The target was the TnpV protein from Faecalibacillus intestinalis.

Target sequence: MVIYKAHYLALLAENKLNDELLSMDQQMNARYDVLVKQLMEERSVNKELKEKDQMRWVQEMNNIKNSVEKNLLDEFINI

Starting nanobody binder, numbered sequentially along the chain: QVQLVESGGGLVQAGGSLRLSCAASGFTFSSKAMYWYRQAPGKEREWVAAIDPKGDTTRYADSVKGRFTISRDNAKNTVYLQMNSLKPEDTAVYYCNVLVIYSSGNAKNYWGQGTQVTVSA

Backbone model:
Amino acid sequence: MVIYKAHYLALLAENKLNDELLSMDQQMNARYDVLVKQLMEERSVNKELKEKDQMRWVQEMNNIKNSVEKNLLDEFINI
Amino acid sequence: QVQLVESGGGLVQAGGSLRLSCAASGFTFSSKAMYWYRQAPGKEREWVAAIDPKGDTTRYADSVKGRFTISRDNAKNTVYLQMNSLKPEDTAVYYCNVLVIYSSGNAKNYWGQGTQVTVSA
């Protein structure tokens, strides 16, 4: 699933080239992967937490994913 | 103050290699993902590579896969881009980048000044 589906669809409506759309999707997915790990590292969300408190781990992972998704949208506009 | 300083650019013939370095200061380097971007004259800046804080996850633009390798040395606060099998199309200013995401949800991109890579036919 494309992380920023609504933004992707907006680019299609603006008649962007297929190569630009593919490159943007690759950049956003790559940034998502490494930013999730950045926030996991900074917030100590790791395997140890998952083993000791699964519900808290899920909550923190959802918070991280939401934060990364929001920041990717903001960054994409600001880039 | 966050500071990123790129080096290692230069003039090289097609098929050649260069290794770029980016020295980082003013933030906790080992907890941040790092990125390389490039910008050719008259073109928009494009993403090249990304690496996670521990160096376990790397990602590349399709145009450089198999030729470029991103790496990091957290003891030296430095990220690298090894560029092999260079093509004239790789000619650009190469930029190091970090995104700092604060607990408030605010984020800021930081960029270095860039280092020029020129690949002659």

All structures and binding outcomes were predicted from models of the complex, not measured.

## Design 1: position 32

Binder lysine 32, in CDR1, was changed to aspartate. The lysine had rested against target Gln38 and Glu42 and formed a salt bridge with the latter. The design came out far behind the starting sequence, the initial reference, in the prediction. No reliable binding pose emerged, possibly because a carboxylate near target Glu42 replaced attraction with repulsion.

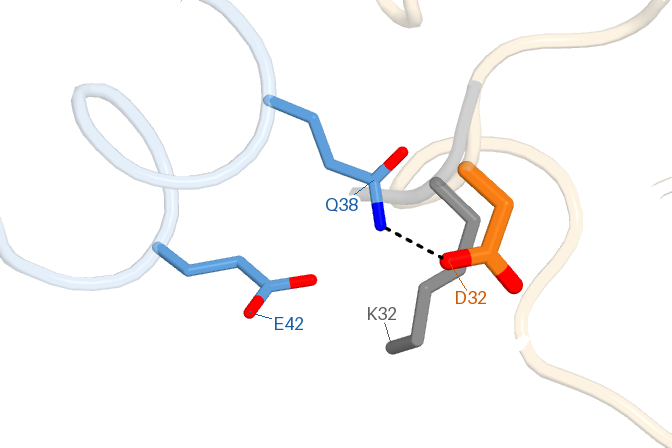
Binder lysine 32 (gray) to aspartate (orange), with target Gln38 and Glu42 (blue). Dashes in these pictures mark polar contacts in a single prediction; a bond that most other predictions lack is treated as absent in the text.

## Design 2: position 57

The substitution was threonine 57 to tryptophan in CDR2, where the threonine had packed against and hydrogen-bonded to target Lys37. It was predicted to destabilize the complex greatly and was dropped. Tryptophan contacted target Asp33, Val34 and Lys37 but made no hydrogen bond. Binder Asp52 also lost its packing with target Val34, and binder Arg59 its salt bridge to target Asp33, suggesting that the bulky ring disturbed its neighbors.

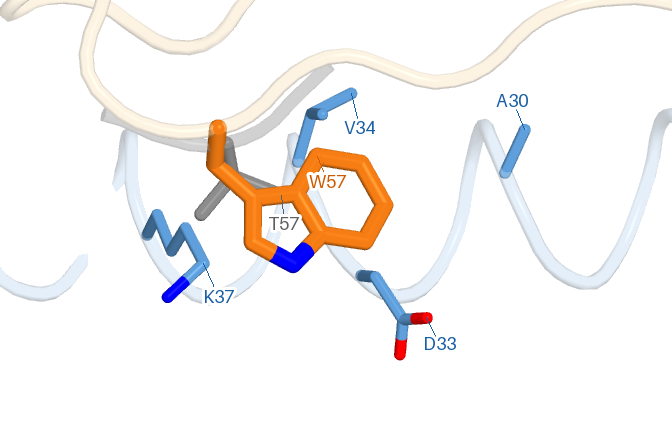
Binder threonine 57 to tryptophan, with target Asp33, Val34 and Lys37.

## Design 3: position 33

Binder alanine 33, in CDR1, was changed to lysine. The alanine had sat against target Val34, with a backbone hydrogen bond to target Gln38. This design fell far behind the reference in the prediction and was discarded. The binder could not be placed with confidence, probably because a long, charged side chain did not fit where a methyl group had met the target helix.

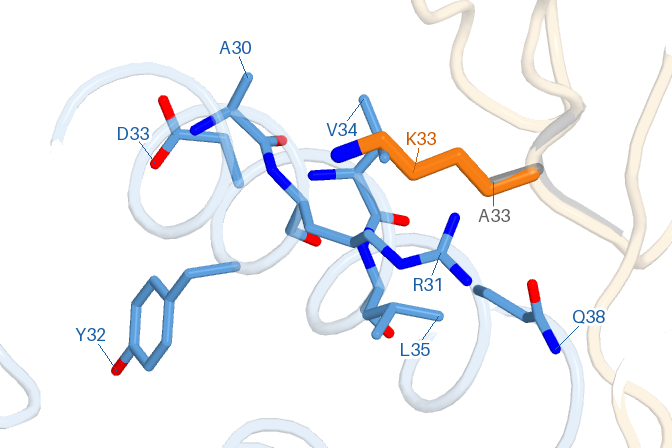
Binder alanine 33 to lysine, overlaid on the reference pose, with target Val34, Leu35 and Gln38.

## Design 4: position 109

In CDR3, asparagine 109 to alanine removed an amide that had hydrogen-bonded to target Arg31. A large destabilization was predicted, and the reference stood. The pose was too uncertain to assign contacts, but alanine's inability to form a side-chain hydrogen bond was a plausible cause.

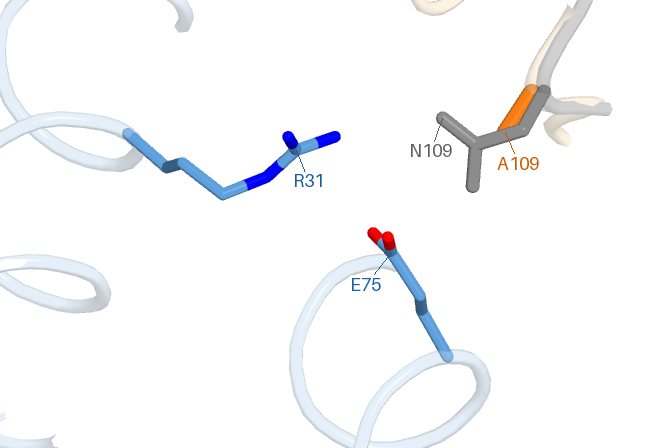
Binder asparagine 109 to alanine, with target Arg31 and Glu75.

## Design 5: position 59

Binder arginine 59, in CDR2, was changed to histidine. The arginine had contacted target Ala30 and formed a salt bridge with target Asp33. The design came out ahead in the prediction and became the reference. Histidine packed against both target residues and hydrogen-bonded to the aspartate. The compact ring may have supplied a polar partner while immobilizing fewer rotatable bonds than arginine.

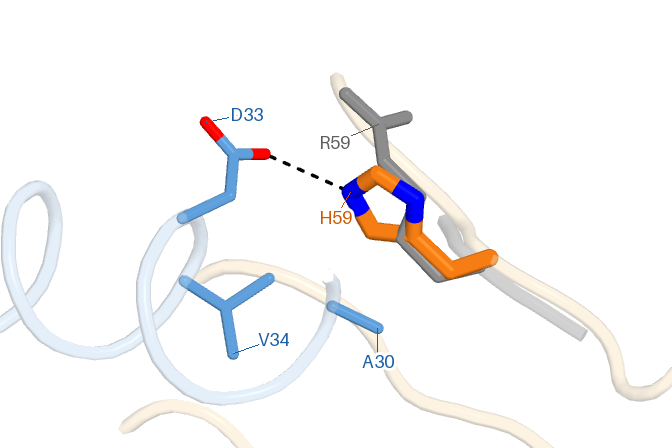
Binder arginine 59 to histidine, with target Ala30, Asp33 and Val34.

## Design 6: position 32

With His59 in place, binder lysine 32 was changed to arginine. The lysine had lain along target Gln38 and paired with target Glu42. The substitution was predicted to destabilize the complex severely and was not kept. No dependable pose was found. Positive charge alone thus appeared insufficient, perhaps because the broader guanidinium group could not reproduce lysine's fit.

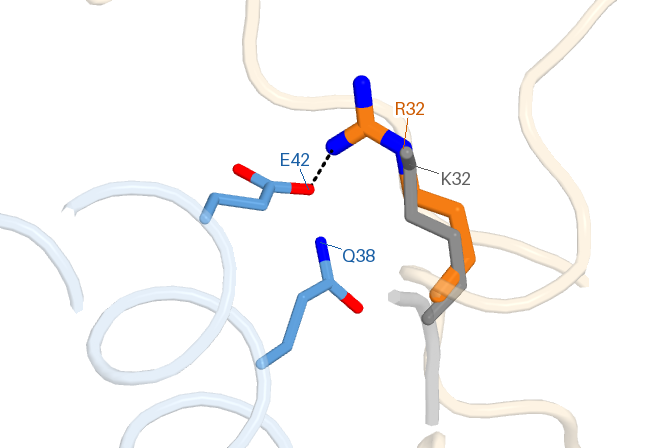
Binder lysine 32 to arginine, with target Gln38 and Glu42.

## Design 7: position 32

Lysine 32 to serine shortened and neutralized the same binder side chain, which had reached target Gln38 and Glu42. The prediction put this design far behind the reference, so lysine stayed. Serine only grazed those two residues, and neighboring binder Ser31 lost its hydrogen bond and packing with target Glu42. Taken with the aspartate and arginine results, this suggested that lysine's reach, shape and charge mattered together.

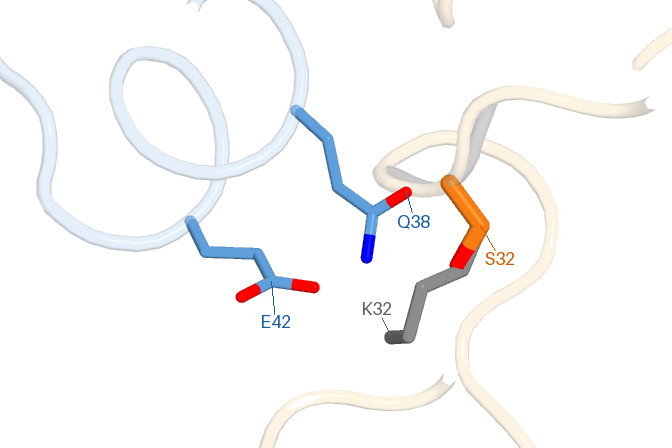
Binder lysine 32 to serine, with target Gln38 and Glu42.

## Design 8: position 30

Binder serine 30, a CDR1 residue in marginal contact with target Glu41, was changed to tyrosine. The design came out about level in the prediction, and the reference was retained. Tyrosine made similarly faint contact, while binder Ala50 lost its packing with target Val34. Position 30 probably lay too near the rim for a larger side chain to add useful contact.

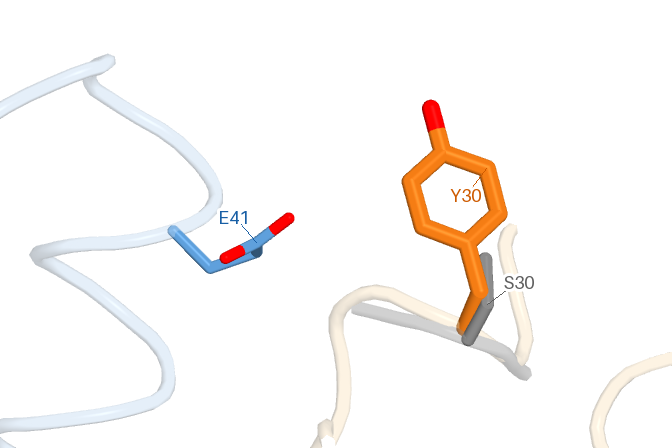
Binder serine 30 to tyrosine, with target Glu41.

## Design 9: position 59

Binder histidine 59 was changed to aspartate. Its ring had rested on target Ala30 and Asp33 and hydrogen-bonded to the latter. The substitution was predicted to be strongly destabilizing, and histidine was kept. The model gave no trustworthy pose. Unlike arginine or histidine, aspartate would normally offer target Asp33 no side-chain hydrogen-bond donor, and it probably repelled that residue.

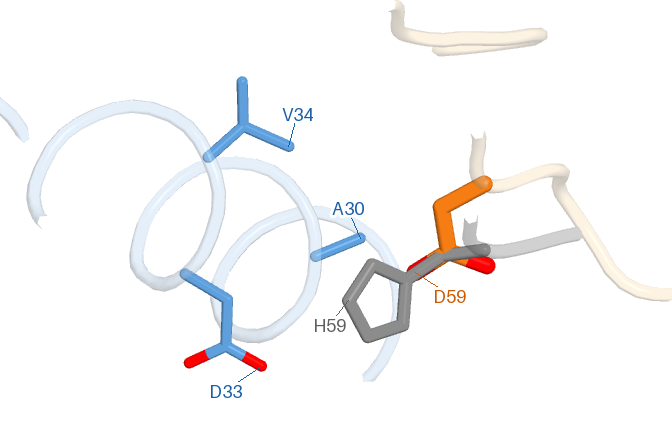
Binder histidine 59 to aspartate, with target Ala30, Asp33 and Val34.

## Design 10: position 31

In CDR1, serine 31 to aspartate replaced a residue that had packed against and hydrogen-bonded to target Glu42. Predicted stability was essentially unchanged, and the substitution was not carried forward. Aspartate kept the packing, lost the hydrogen bond and sat near the like charge of target Glu41. These contacts did not explain the tolerance, although solvent might have screened the charges.

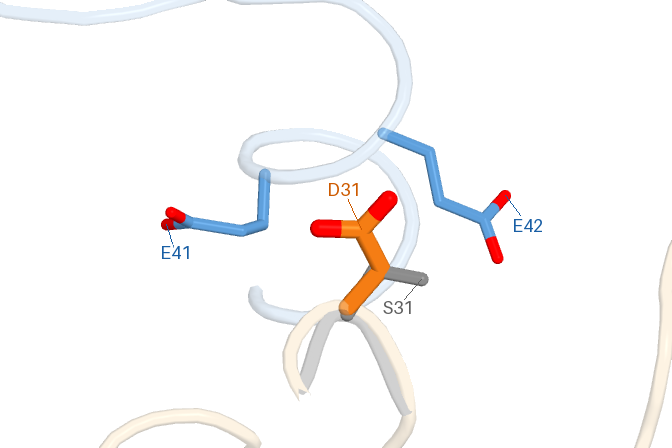
Binder serine 31 to aspartate, with target Glu41 and Glu42.

## Design 11: position 50

Binder alanine 50, in CDR2, was changed to tyrosine. The alanine had abutted target Val34. The design trailed the reference by a wide margin in the prediction and was set aside. Its binding pose was uncertain. As at binder position 33, the space beside target Val34 probably suited a methyl group and could not accommodate a much larger side chain.

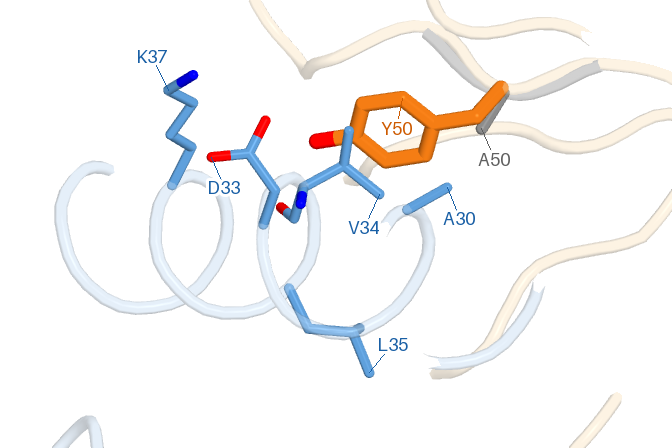
Binder alanine 50 to tyrosine, overlaid on the reference pose, with target Ala30, Asp33 and Val34.

## Design 12: position 109

Binder asparagine 109 was changed to phenylalanine. In the current reference, the asparagine had hydrogen-bonded to both target Arg31 and Glu75. The design came out behind in the prediction and was not adopted. Phenylalanine lay against both residues without bonding to either, and nonpolar contact apparently did not make up for the lost polar interactions.

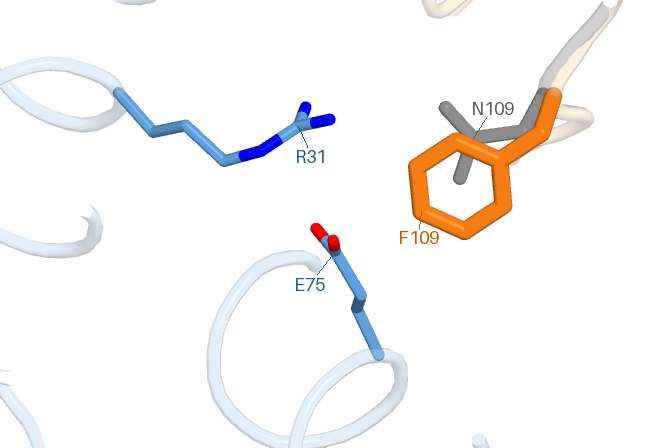
Binder asparagine 109 to phenylalanine, with target Arg31 and Glu75.

## Design 13: position 52

Aspartate 52 to asparagine neutralized a CDR2 residue that had packed against target Val34 and Lys37. It was predicted to destabilize the complex greatly, leaving the reference unchanged. Asparagine kept both contacts, but binder Thr57 traded its hydrogen bond to target Lys37 for packing alone. The negative charge may have attracted and positioned that lysine even without a direct salt bridge.

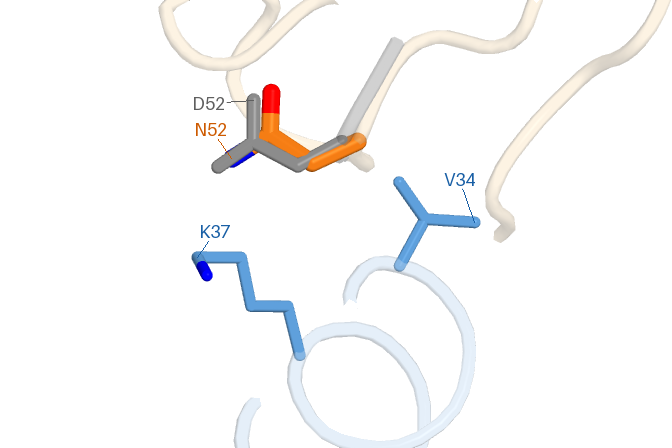
Binder aspartate 52 to asparagine, with target Val34 and Lys37.

## Design 14: position 35

Binder tyrosine 35, in CDR1, was changed to phenylalanine. The tyrosine had lain against target Arg31 and Val34. The substitution was predicted to stabilize the complex, and this design, which also carried His59, became the reference. Phenylalanine kept both contacts and added target Leu35. Removing the hydroxyl probably let the ring settle more closely onto this largely nonpolar patch.

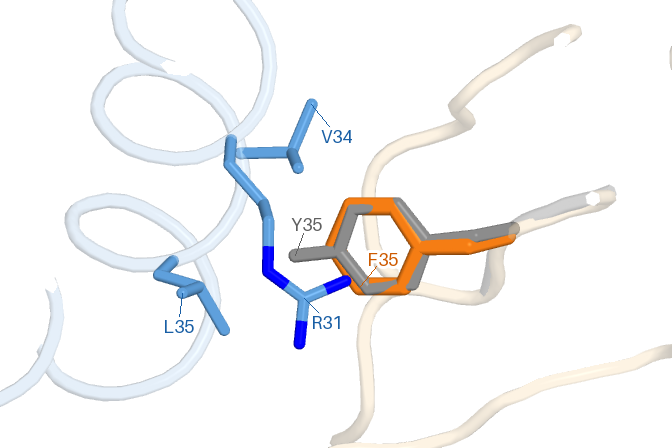
Binder tyrosine 35 to phenylalanine, with target Arg31, Val34 and Leu35.

## Design 15: position 35

Binder phenylalanine 35, which had spanned target Arg31, Val34 and Leu35, was changed to isoleucine. The design finished far behind in the prediction and was dropped. Isoleucine reached only target Arg31. Binder Asn97 and Asn109 lost their hydrogen bonds to that arginine, and binder Tyr37 its packing with target Gln27. The shorter, beta-branched side chain probably underfilled the site and let the arginine shift.

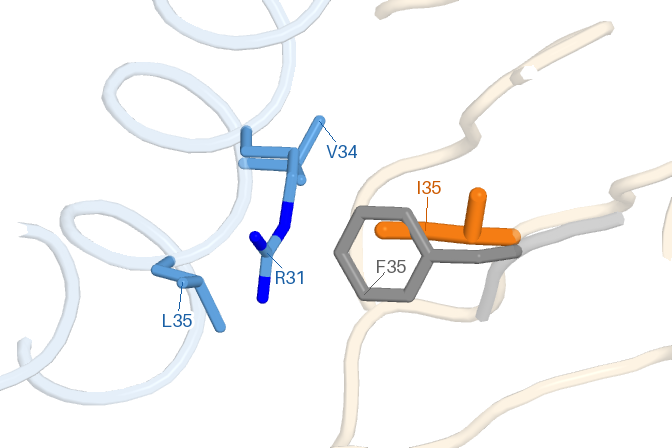
Binder phenylalanine 35 to isoleucine, with target Arg31, Val34 and Leu35.

## Design 16: position 35

Phenylalanine 35 to leucine replaced the same binder ring, which had covered target Arg31, Val34 and Leu35. A less stable complex was predicted, so phenylalanine remained. Leucine also touched only target Arg31, but the surrounding hydrogen bonds survived, which may explain the smaller penalty than with isoleucine. Hydrophobicity without the ring's reach seemed insufficient.

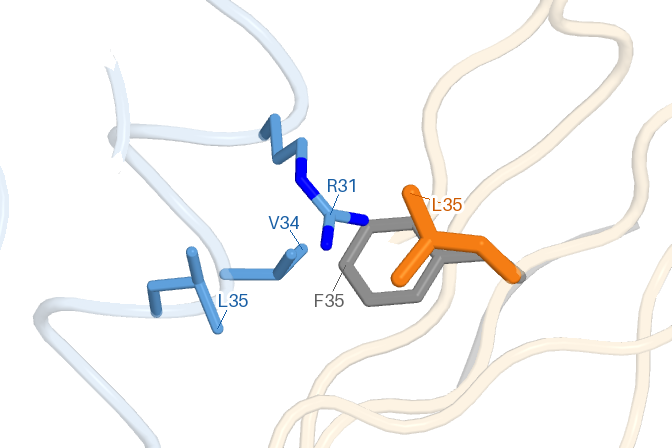
Binder phenylalanine 35 to leucine, with target Arg31, Val34 and Leu35.

## Design 17: position 109

Binder asparagine 109, hydrogen-bonded in this reference to target Arg31, was changed to tyrosine. The design came out far behind in the prediction and was discarded. Tyrosine still bonded to target Arg31 and packed against it and target Glu75. However, binder Asn97 lost its bond to the arginine, and binder Tyr37 and Trp47 lost their packing with target Gln27 and Gln26, respectively. The larger residue apparently preserved one bond at the expense of the wider fit.

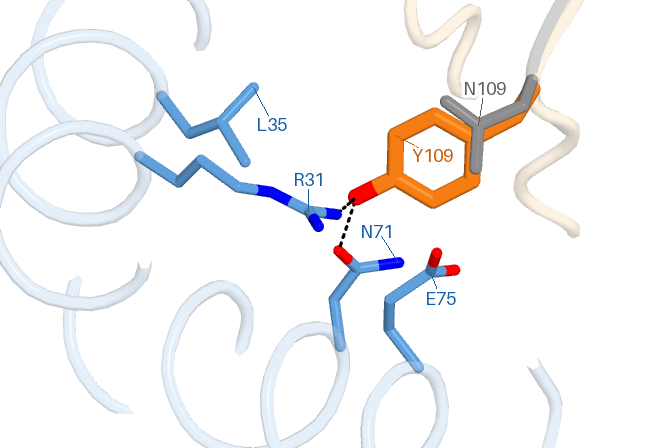
Binder asparagine 109 to tyrosine, with target Arg31, Leu35, Asn71 and Glu75.

## Design 18: position 51

Binder isoleucine 51, in CDR2, was changed to threonine. The isoleucine had only brushed target Val34. The prediction showed no appreciable difference, and the reference was kept. Threonine's contact was equally slight, suggesting that this side chain contributed little to the interface.

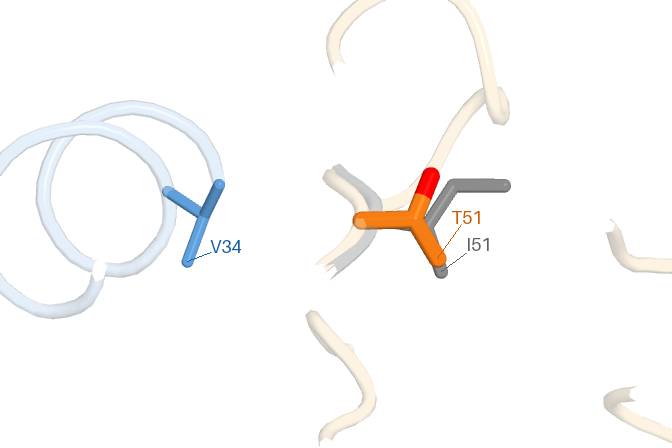
Binder isoleucine 51 to threonine, with target Val34.

## Final design and target preferences

Design 14 was the best overall, combining arginine 59 to histidine with tyrosine 35 to phenylalanine. It came out far ahead of the starting nanobody in the prediction, with a confidently modeled interface.

Final sequence: QVQLVESGGGLVQAGGSLRLSCAASGFTFSSKAMFWYRQAPGKEREWVAAIDPKGDTTHYADSVKGRFTISRDNAKNTVYLQMNSLKPEDTAVYYCNVLVIYSSGNAKNYWGQGTQVTVSA

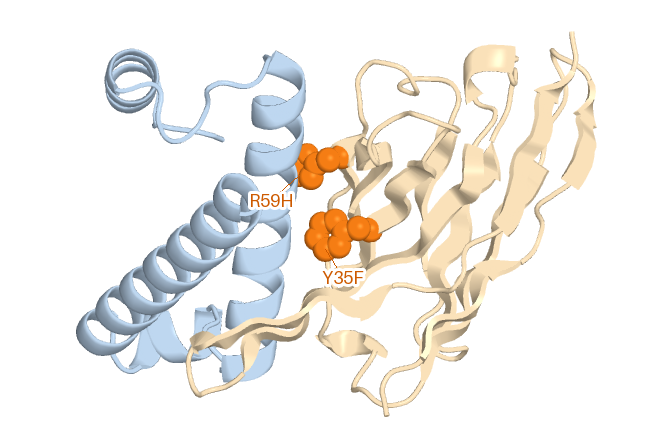
The final complex, with the target pale blue, the binder pale orange and the substituted binder side chains Phe35 and His59 as orange spheres.

The predictions favored close nonpolar packing around target Val34 and Leu35, with phenylalanine at binder position 35 and small side chains at 33 and 50. Around this center they favored specific polar partners: binder Lys32 for target Glu42, binder Asp52 and Thr57 for target Lys37, binder His59 for target Asp33, and the compact amide of binder Asn109 for target Arg31. Binder Tyr37, Trp47 and Asp62 in the framework and Asn97, Leu99 and Ile101 in CDR3 also formed part of the interface but were not varied.

The predictions disfavored bulky replacements at binder positions 33, 50, 57 and 109, aliphatic replacements at 35, an acid at 59, and removal of the charge at 52 or the amide at 109. Every replacement tried for binder Lys32 fell far behind, including arginine. Binder positions 30, 31 and 51 each tolerated the one substitution tried, with no predicted gain.